Nanobody variants against mannose-6-phosphate isomerase

The target is a mannose-6-phosphate isomerase from Methanopyri, possibly a single domain of the protein. The site is a surface of strands and loops where hydrophobic side chains lie among charged and polar ones.

Target sequence: MTVSAEGERGPCGRVRELYSNDKVSVAEVSVRGEGEEHYHRRTFEVYYVIDGRGKVVLNGRPVDVGPGDVVAIEPGTRHKVIGNLRMLVVCIPPFDPEDVYRV

Starting nanobody (VHH) sequence: EVKLVESGGGLVQPGGSLRLSCAASGGTADKDVMGWYRQTPGKQRDLVADISDEGNTNYGDSVKGRFTISRDNTKNTVYLQMNSLKPEDTAVYYCARTLIIRIGRGYAVRLYWGQGTQVTVSS

Modelled complex:
């Protein structure tokens, strides 16, 4: 997932960075349709669904998500988001655009 | 504790066949995906094939029609039948298991790798 300031477009949809330090980054991500499948080699991600519904596809296995649901994703896991979702995305260590590998 | 044990690699001539096996032990999950990735020196690991607990399969484009993944849930083992092997298939093949664990209203995803088995296709 690409994190950018002020709601710019990224591979997962529109991304608005909310917080970042040496340890963690937090972004609000809005997805309409289908995001690009990717993985990270080092970054652990937590998704928290704020609004909407859809699926998170994890190494090809979809799981349904809706408001209040959490998905914690270990590095190396291919993942994409499908649906109409607004989510909080936490990255540990902080989001690094060079740690995004497209499938 | 999740453990993955691969077997079945080796040397084979172009056009030949090999069958890889990966037996998994440990770990408790509501859903999982097992399969293989392969890696050549200096390159990232690429998906070869995987199969979910429900039998859904994915294949890398370069192996479609030549490789078949299957699984025996009673033995917690996946198999990769590799036919019509080409020199380009030479790589270290890693078994991978993705555990998808339901925790309350959420999911935790855990990814485990085997040690790898060499497949060499050469005349």
């Amino acid at each position: 997932m690409t994190v950018s300031a002020e709601g710019e477009r990224g591979p997962c949809g529109r991304v608005r960075e909310l917080y970042s330090n040496d340890k963690v980054s937090v972004a609000e991500v809005s997805v309409r349709g289908e995001g690009e499948e990717h993985y990270h080699r080092r970054t652990f991600e937590v998704y928290y669904v704020i609004d909407g519904r859809g699926k998170v596809v994890l190494n090809g296995r979809p799981v349904d998500v809706g408001p209040g649901d959490v998905v914690a994703i270990e590095p190396g896991t291919r993942h994409k988001v499908i649906g109409n979702l607004r989510m909080l995305v936490v990255c540990i260590p902080p989001f690094d655009p060079e740690d995004v590998y497209r499938v | 504790e999740v453990k993955l044990v691969e077997s079945g690699g080796g040397l084979v001539q172009p056009g030949g066949s090999l069958r890889l096996s990966c037996a998994a032990s440990g770990g408790t999950a509501d859903k999982d995906v097992m399969g293989w990735y392969r890696q050549t020196p200096g390159k990232q690991r690429d998906l070869v094939a995987d199969i979910s607990d429900e039998g859904n399969t994915n294949y890398g484009d370069s192996v479609k029609g030549r490789f078949t993944i299957s699984r025996d849930n009673t033995k917690n083992t996946v198999y990769l039948q590799m036919n019509s092997l080409k020199p380009e298939d030479t790589a270290v093949y890693y078994c991978a298991r993705t555990l998808i664990i339901r925790i309350g209203r959420g999911y935790a995803v855990r990814l485990y790798w085997g040690q790898g088995t060499q497949v060499t296709v050469s005349s």

Residues are numbered sequentially along each chain, without an antibody numbering scheme, and CDR1 to CDR3 are the binder's variable loops. All structures and binding outcomes here are computational estimates, and none has been measured. Each design makes substitutions in the parent sequence, meaning the best binder so far, and is compared with it. The parent changes only where stated.

1. What happens on changing glutamate 54 to tryptophan and threonine 98 to asparagine? Glu54 in CDR2 forms a salt bridge with target Arg61, and Thr98 in CDR3 hydrogen-bonds to target Asn59. Result: Predicted binding is greatly reduced. No reliable bound arrangement emerges, so the effects of disturbing these polar contacts cannot be separated.

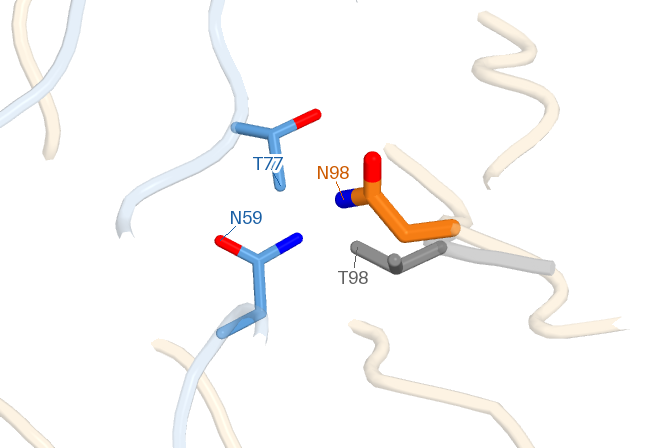
Threonine 98 to asparagine beside target Asn59 and Thr77, with the old side chain gray, the new one orange and target residues blue. These views use one predicted model apiece and draw its polar contacts as dashes; the text goes by what most predictions agree on, which may be fewer bonds.

2. How does the binder fare with lysine 31 to serine and glutamate 54 to valine? Lys31 in CDR1 lies against target Val63 and the like-charged Arg61, which is also the salt-bridge partner of binder Glu54. Result: This design is predicted to bind better and becomes the parent sequence. Ser31 and Val54 both rest against target Arg61. Relief of charge repulsion may outweigh the lost salt bridge, although neither substitution is tested alone.

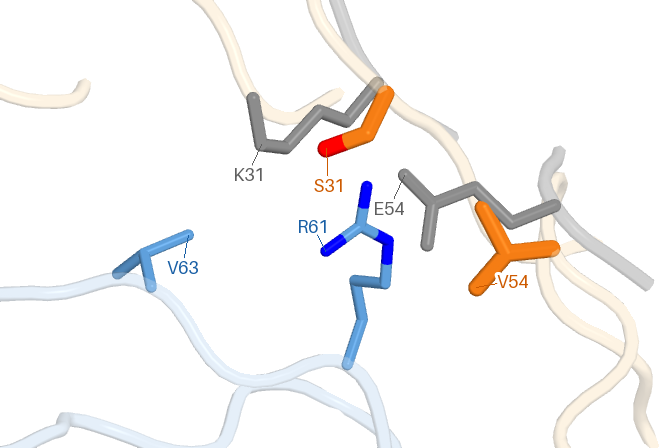
Lysine 31 to serine and glutamate 54 to valine, with target Arg61 and Val63.

3. What follows from threonine 98 to serine and alanine 108 to proline, both in CDR3? Thr98 hydrogen-bonds to target Asn59, while Ala108 only grazes target Ala72. Result: The design underperforms badly in silico and cannot be placed reliably on the target. Proline could distort the stretch of CDR3 that pairs with the target backbone, but the serine may also contribute.

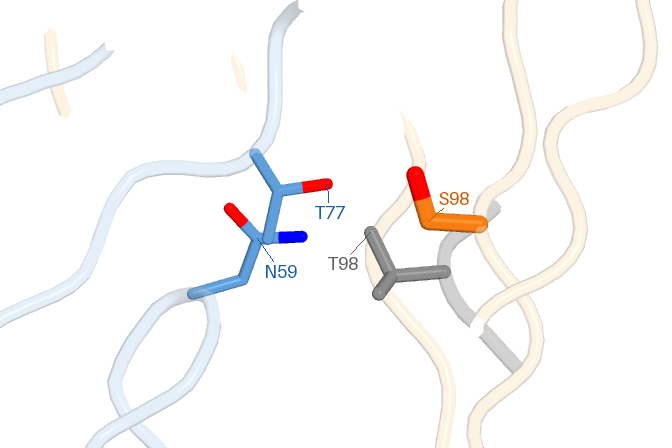
Threonine 98 to serine, with target Asn59 and Thr77.

4. What is the effect of aspartate 53 to glycine? This CDR2 aspartate forms a salt bridge with target Arg61. Result: Predicted affinity is much lower, and no convincing complex forms in the model. The single substitution suggests that the charge pair is an anchor, though glycine may also loosen the loop.

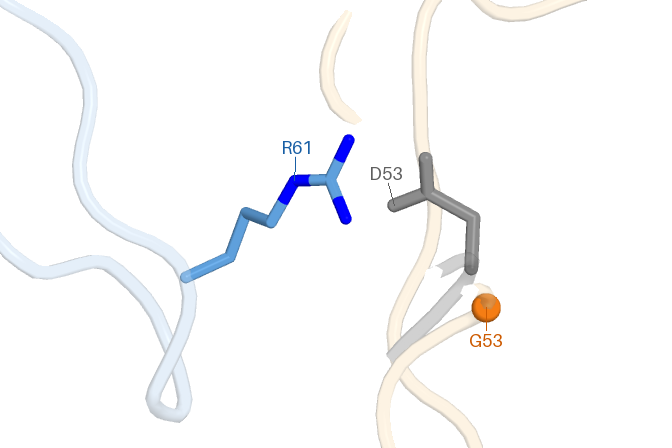
Aspartate 53 to glycine, with target Arg61.

5. What about aspartate 50 to tyrosine with isoleucine 100 to leucine? Asp50 in CDR2 makes a salt bridge to target Arg78, and Ile100 in CDR3 sits against target Leu58 and Arg61. Result: The design is predicted to bind far worse, with its position on the target uncertain. The missing charge, the altered branching at position 100, or both could be responsible.

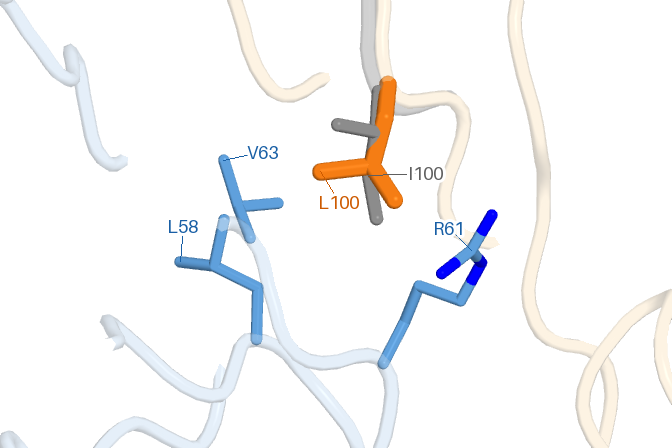
Isoleucine 100 to leucine, with target Leu58, Arg61 and Val63.

6. How does CDR3 respond to valine 109 to methionine and arginine 110 to asparagine? Val109 contacts target Leu58, Ala72 and Thr77 and shares a backbone hydrogen bond with that alanine. Arg110 leans on target Glu74. Result: Predicted binding is reduced, and the new contacts cannot be assigned with confidence. Methionine may be too long for the space valine fills, but its effect is not isolated.

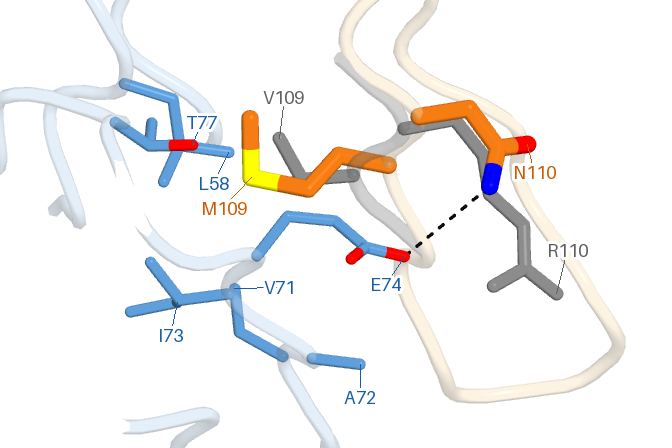
Valine 109 to methionine and arginine 110 to asparagine, near target Leu58, Ala72, Glu74 and Thr77.

7. What comes of arginine 110 to tyrosine and leucine 111 to asparagine? In CDR3, Arg110 lies against target Glu74, while Leu111 touches target Gly76 and bonds to Glu74 through its own backbone. Result: The modelled interface improves, and both substitutions enter the parent sequence. Tyr110 only brushes target Glu74, but Asn111 hydrogen-bonds to target Asn59 and Thr77, suggesting that an amide suits this polar spot. Elsewhere, binder Ser31, Arg102 and Tyr107 gain polar contacts with target Arg61, Asp69 and Asp64, respectively. The credit belongs to the pair.

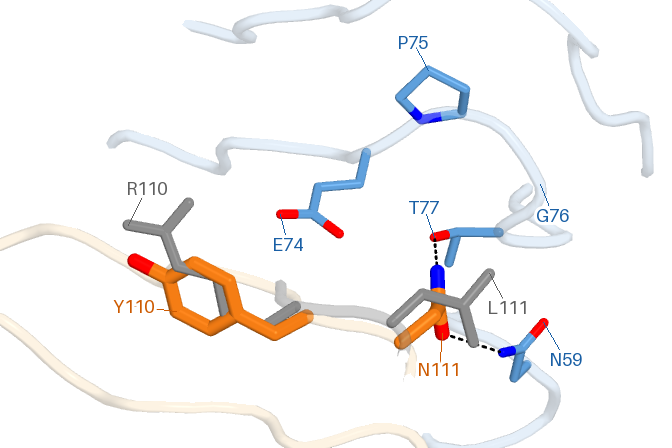
Leucine 111 to asparagine and arginine 110 to tyrosine, near target Asn59, Glu74, Gly76 and Thr77.

8. What if asparagine 56 to serine accompanies isoleucine 100 to leucine? Asn56 in CDR2 lightly touches target Gly60, Arg61 and Pro62, whereas Ile100 presses on target Leu58 and Arg61. Result: Predicted affinity is far lower, with no dependable model of the complex. Both designs carrying Leu100 fare poorly, which casts suspicion on it without proving it the cause.

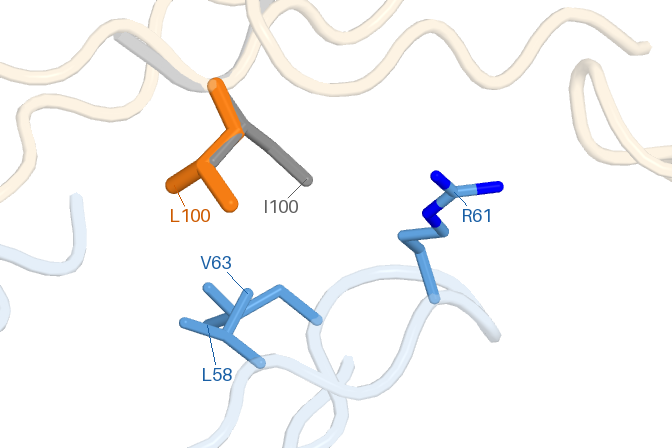
Isoleucine 100 to leucine, beside target Leu58, Arg61 and Val63.

9. How do aspartate 53 to tryptophan and arginine 105 to leucine affect the design? Asp53 pairs with target Arg61. Arg105 in CDR3 forms a salt bridge with target Asp69 and hydrogen-bonds to the target backbone at Pro67 and Val70. Result: The design underperforms by a wide margin in silico and has no well-defined placement. Each substitution replaces a charged partner with a hydrophobic group, so either could be costly.

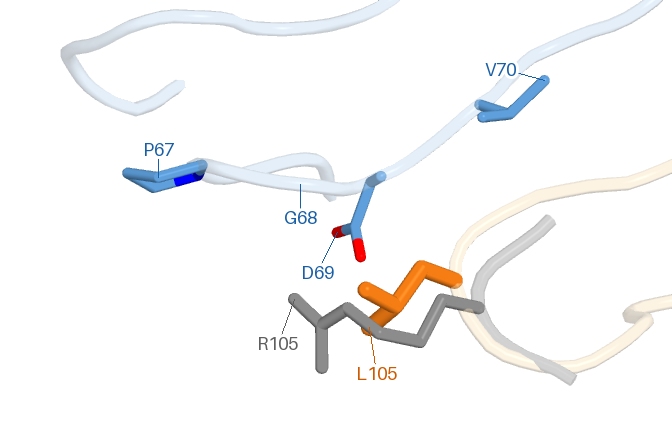
Arginine 105 to leucine, laid onto the earlier design's pose, with target Pro67, Gly68, Asp69 and Val70.

10. What do aspartate 50 to asparagine and glycine 106 to serine bring? Asp50 pairs with target Arg78, and Gly106 in CDR3 makes only glancing contact with target Val70. Result: Predicted binding is sharply reduced, leaving the bound structure unresolved. Asparagine keeps roughly the shape of aspartate without its charge, which may matter here, but serine could also crowd or restrict CDR3.

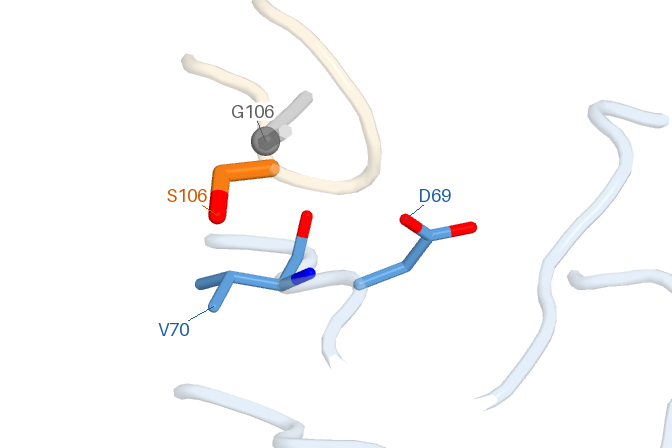
Glycine 106 to serine, laid onto the earlier design's pose, with target Asp69 and Val70.

11. What happens with tyrosine 110 to arginine, which restores the starting residue? Tyr110 has only marginal contact with target Glu74. Result: The design is predicted to bind worse. Arg110 also scarcely reaches target Glu74, while binder Ser31, Arg102 and Asn111 lose polar contacts with target Arg61, Asp69 and Asn59, respectively. Tyrosine therefore seems to help indirectly, perhaps through how the loop sits.

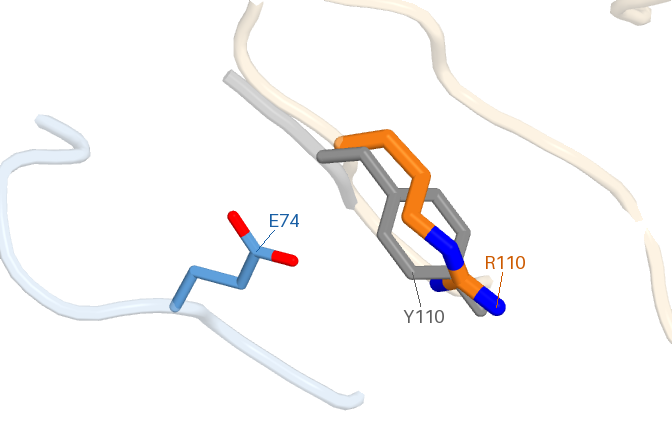
Tyrosine 110 to arginine, with target Glu74.

12. How does isoleucine 100 to tyrosine fare on its own? Ile100 nestles against target Leu58 and Arg61. Result: The modelled interface deteriorates severely, and no trustworthy arrangement remains. This spot probably needs the particular shape of isoleucine, a reading that also fits the leucine designs.

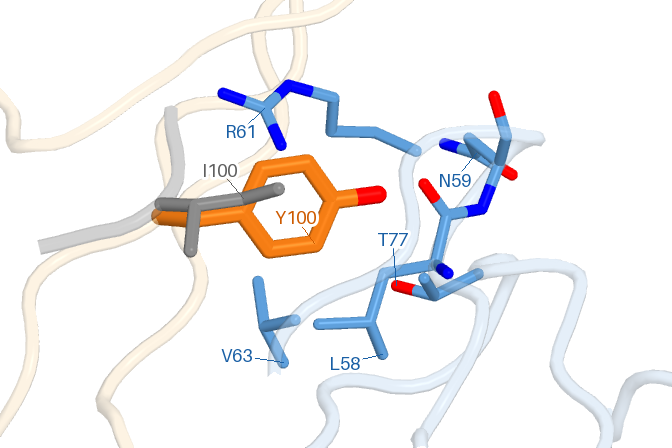
Isoleucine 100 to tyrosine, laid onto the earlier design's pose, near target Leu58, Arg61 and Val63.

13. What is the outcome of serine 31 to tyrosine with asparagine 111 to arginine? Ser31 hydrogen-bonds to target Arg61, and Asn111 to target Asn59 and Thr77. Result: Predicted affinity is much lower, and the binder finds no clear seat. Both new side chains are considerably larger and may not fit where the small polar ones do, though their effects cannot be told apart.

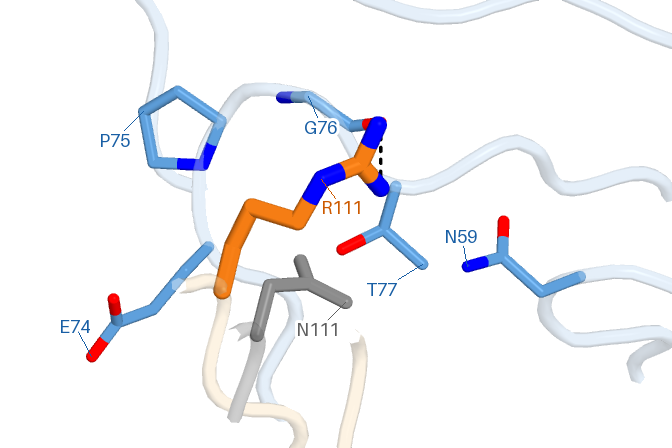
Asparagine 111 to arginine, near target Asn59, Glu74 and Thr77.

14. What does glycine 104 to arginine do? This CDR3 glycine has no consistent contact with the target. Result: The design outperforms the parent sequence in silico and replaces it. Arg104 makes no lasting contact either. Binder Ile103 now meets target Val70, while binder Arg102 loses its salt bridge to target Asp69 and binder Tyr107 loses contacts with target Asp64 and Val71. The loop may have shifted, but these contacts do not clearly explain the gain.

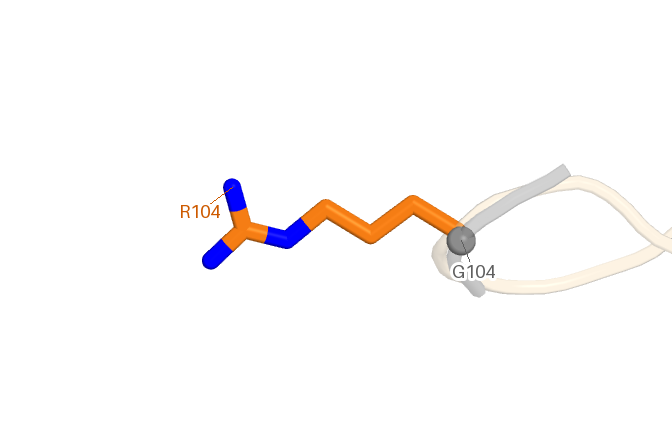
Glycine 104 to arginine, with no target residue close enough to be drawn.

15. How does serine 52 to aspartate compare? Ser52 in CDR2 rests against target Arg61. Result: Predicted binding is reduced. Asp52 forms a salt bridge with that arginine, but binder Val54 loses contact with it. Another acid next to binder Asp53 may cost more in repulsion and lost hydration than the new pairing returns.

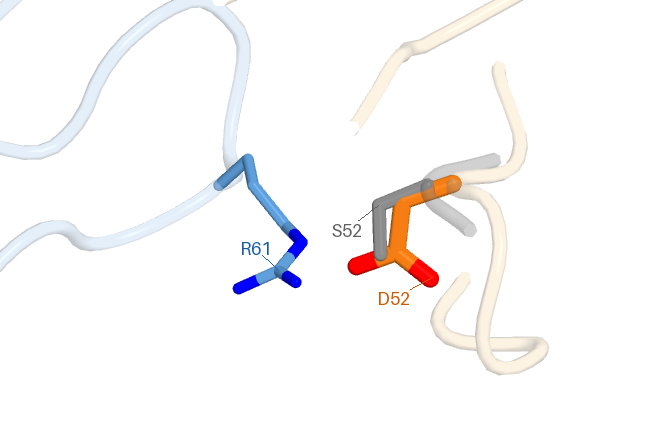
Serine 52 to aspartate, with target Arg61.

16. What about asparagine 58 to tyrosine and valine 109 to histidine? Asn58 in CDR2 skims target Asn59, Gly60 and Arg78. Val109 sits against target Leu58 and Thr77 and pairs with the backbone of target Ala72. Result: The design is predicted to bind far worse and yields no credible complex. A larger, polar ring may be unsuited to position 109, although the tyrosine could share the blame.

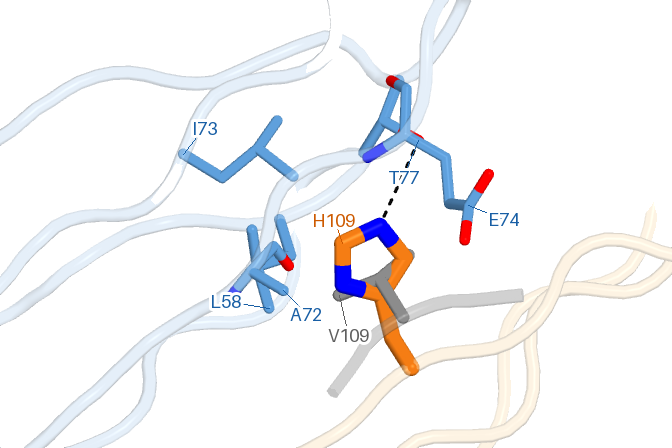
Valine 109 to histidine, near target Leu58, Ala72 and Thr77.

17. What follows from valine 109 to proline and asparagine 111 to serine? Val109 touches target Leu58 and Thr77 and bonds to the backbone of target Ala72. Asn111 hydrogen-bonds to target Thr77 and, through its backbone, to target Glu74. Result: The modelled interface deteriorates greatly. Pro109 keeps the side-chain contacts but lacks an amide hydrogen, and the backbone bond disappears. Ser111 makes only faint contacts, and binder Gln44 loses a hydrogen bond to target Arg41. Together, the missing hydrogen bonds probably explain the decline.

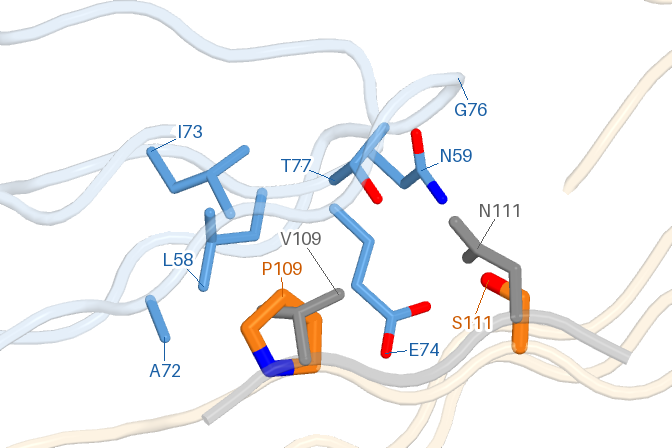
Valine 109 to proline and asparagine 111 to serine, near target Leu58, Asn59, Ala72, Glu74 and Thr77.

18. How does the binder respond to aspartate 53 to glutamine and glycine 106 to lysine? Asp53 forms its salt bridge with target Arg61, and Gly106 just reaches target Asp69 and Val70. Result: Predicted affinity is far lower, with no reliable picture of the contacts. This agrees with the other designs that remove the charge at position 53, though a long lysine in place of glycine may add to the loss.

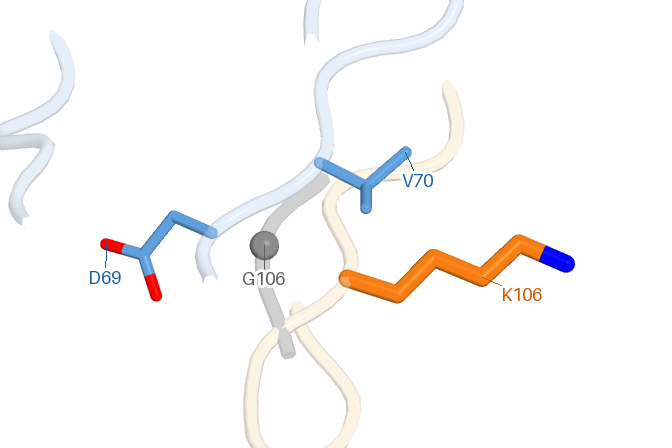
Glycine 106 to lysine, with target Asp69 and Val70.

The best of the series is design 14, which is predicted to bind far better than the starting nanobody and has a confidently modelled interface. It carries lysine 31 to serine, glutamate 54 to valine, glycine 104 to arginine, arginine 110 to tyrosine and leucine 111 to asparagine.

Final sequence: EVKLVESGGGLVQPGGSLRLSCAASGGTADSDVMGWYRQTPGKQRDLVADISDVGNTNYGDSVKGRFTISRDNTKNTVYLQMNSLKPEDTAVYYCARTLIIRIRRGYAVYNYWGQGTQVTVSS

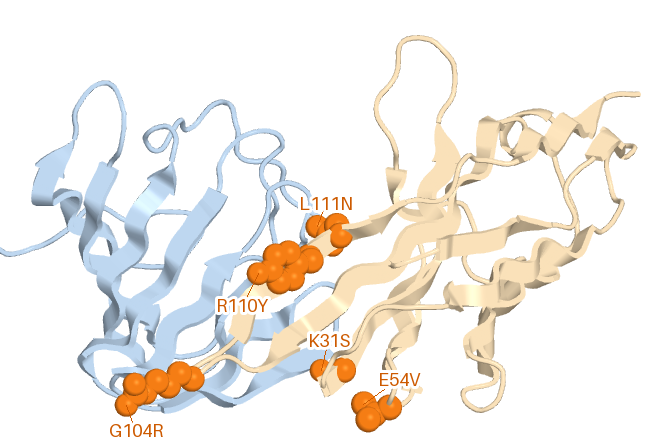
The whole final complex, with the target pale blue, the binder pale orange and the side chains that differ from the start as orange spheres.

What does this target want from a binder? The predictions favor a CDR3 that runs alongside a target strand, with binder Arg105, Tyr107 and Val109 making backbone hydrogen bonds to target Val70 and Ala72. Compact, branched hydrophobic side chains, Ile100 and Val109, cover target Leu58, while binder Ile103 and Tyr107 meet target Val70 and Val63. Tyrosine is preferred to arginine at position 110, next to an asparagine at 111 that bonds to target Thr77. Arginine is preferred to glycine at 104, apparently for indirect reasons.

Outside CDR3, the predictions favor keeping binder Asp53 opposite target Arg61 and, on less direct evidence, binder Asp50 opposite target Arg78. Around target Arg61 they otherwise favor small, neutral binder residues: Ser31, Val33, Ser52 and Val54. Further hydrogen bonds run from framework Tyr37 to target Arg78, from framework Gln44 to target Tyr39 and Arg41, and from binder Thr98 to target Asn59.

The predictions disfavor removing the acid at binder position 53, adding another at 52, or placing tyrosine at 100. Paired substitutions also suggest avoiding proline at 108 or 109, leucine at 100, a positive charge at 31, and larger side chains at 31, 106, 109 and 111.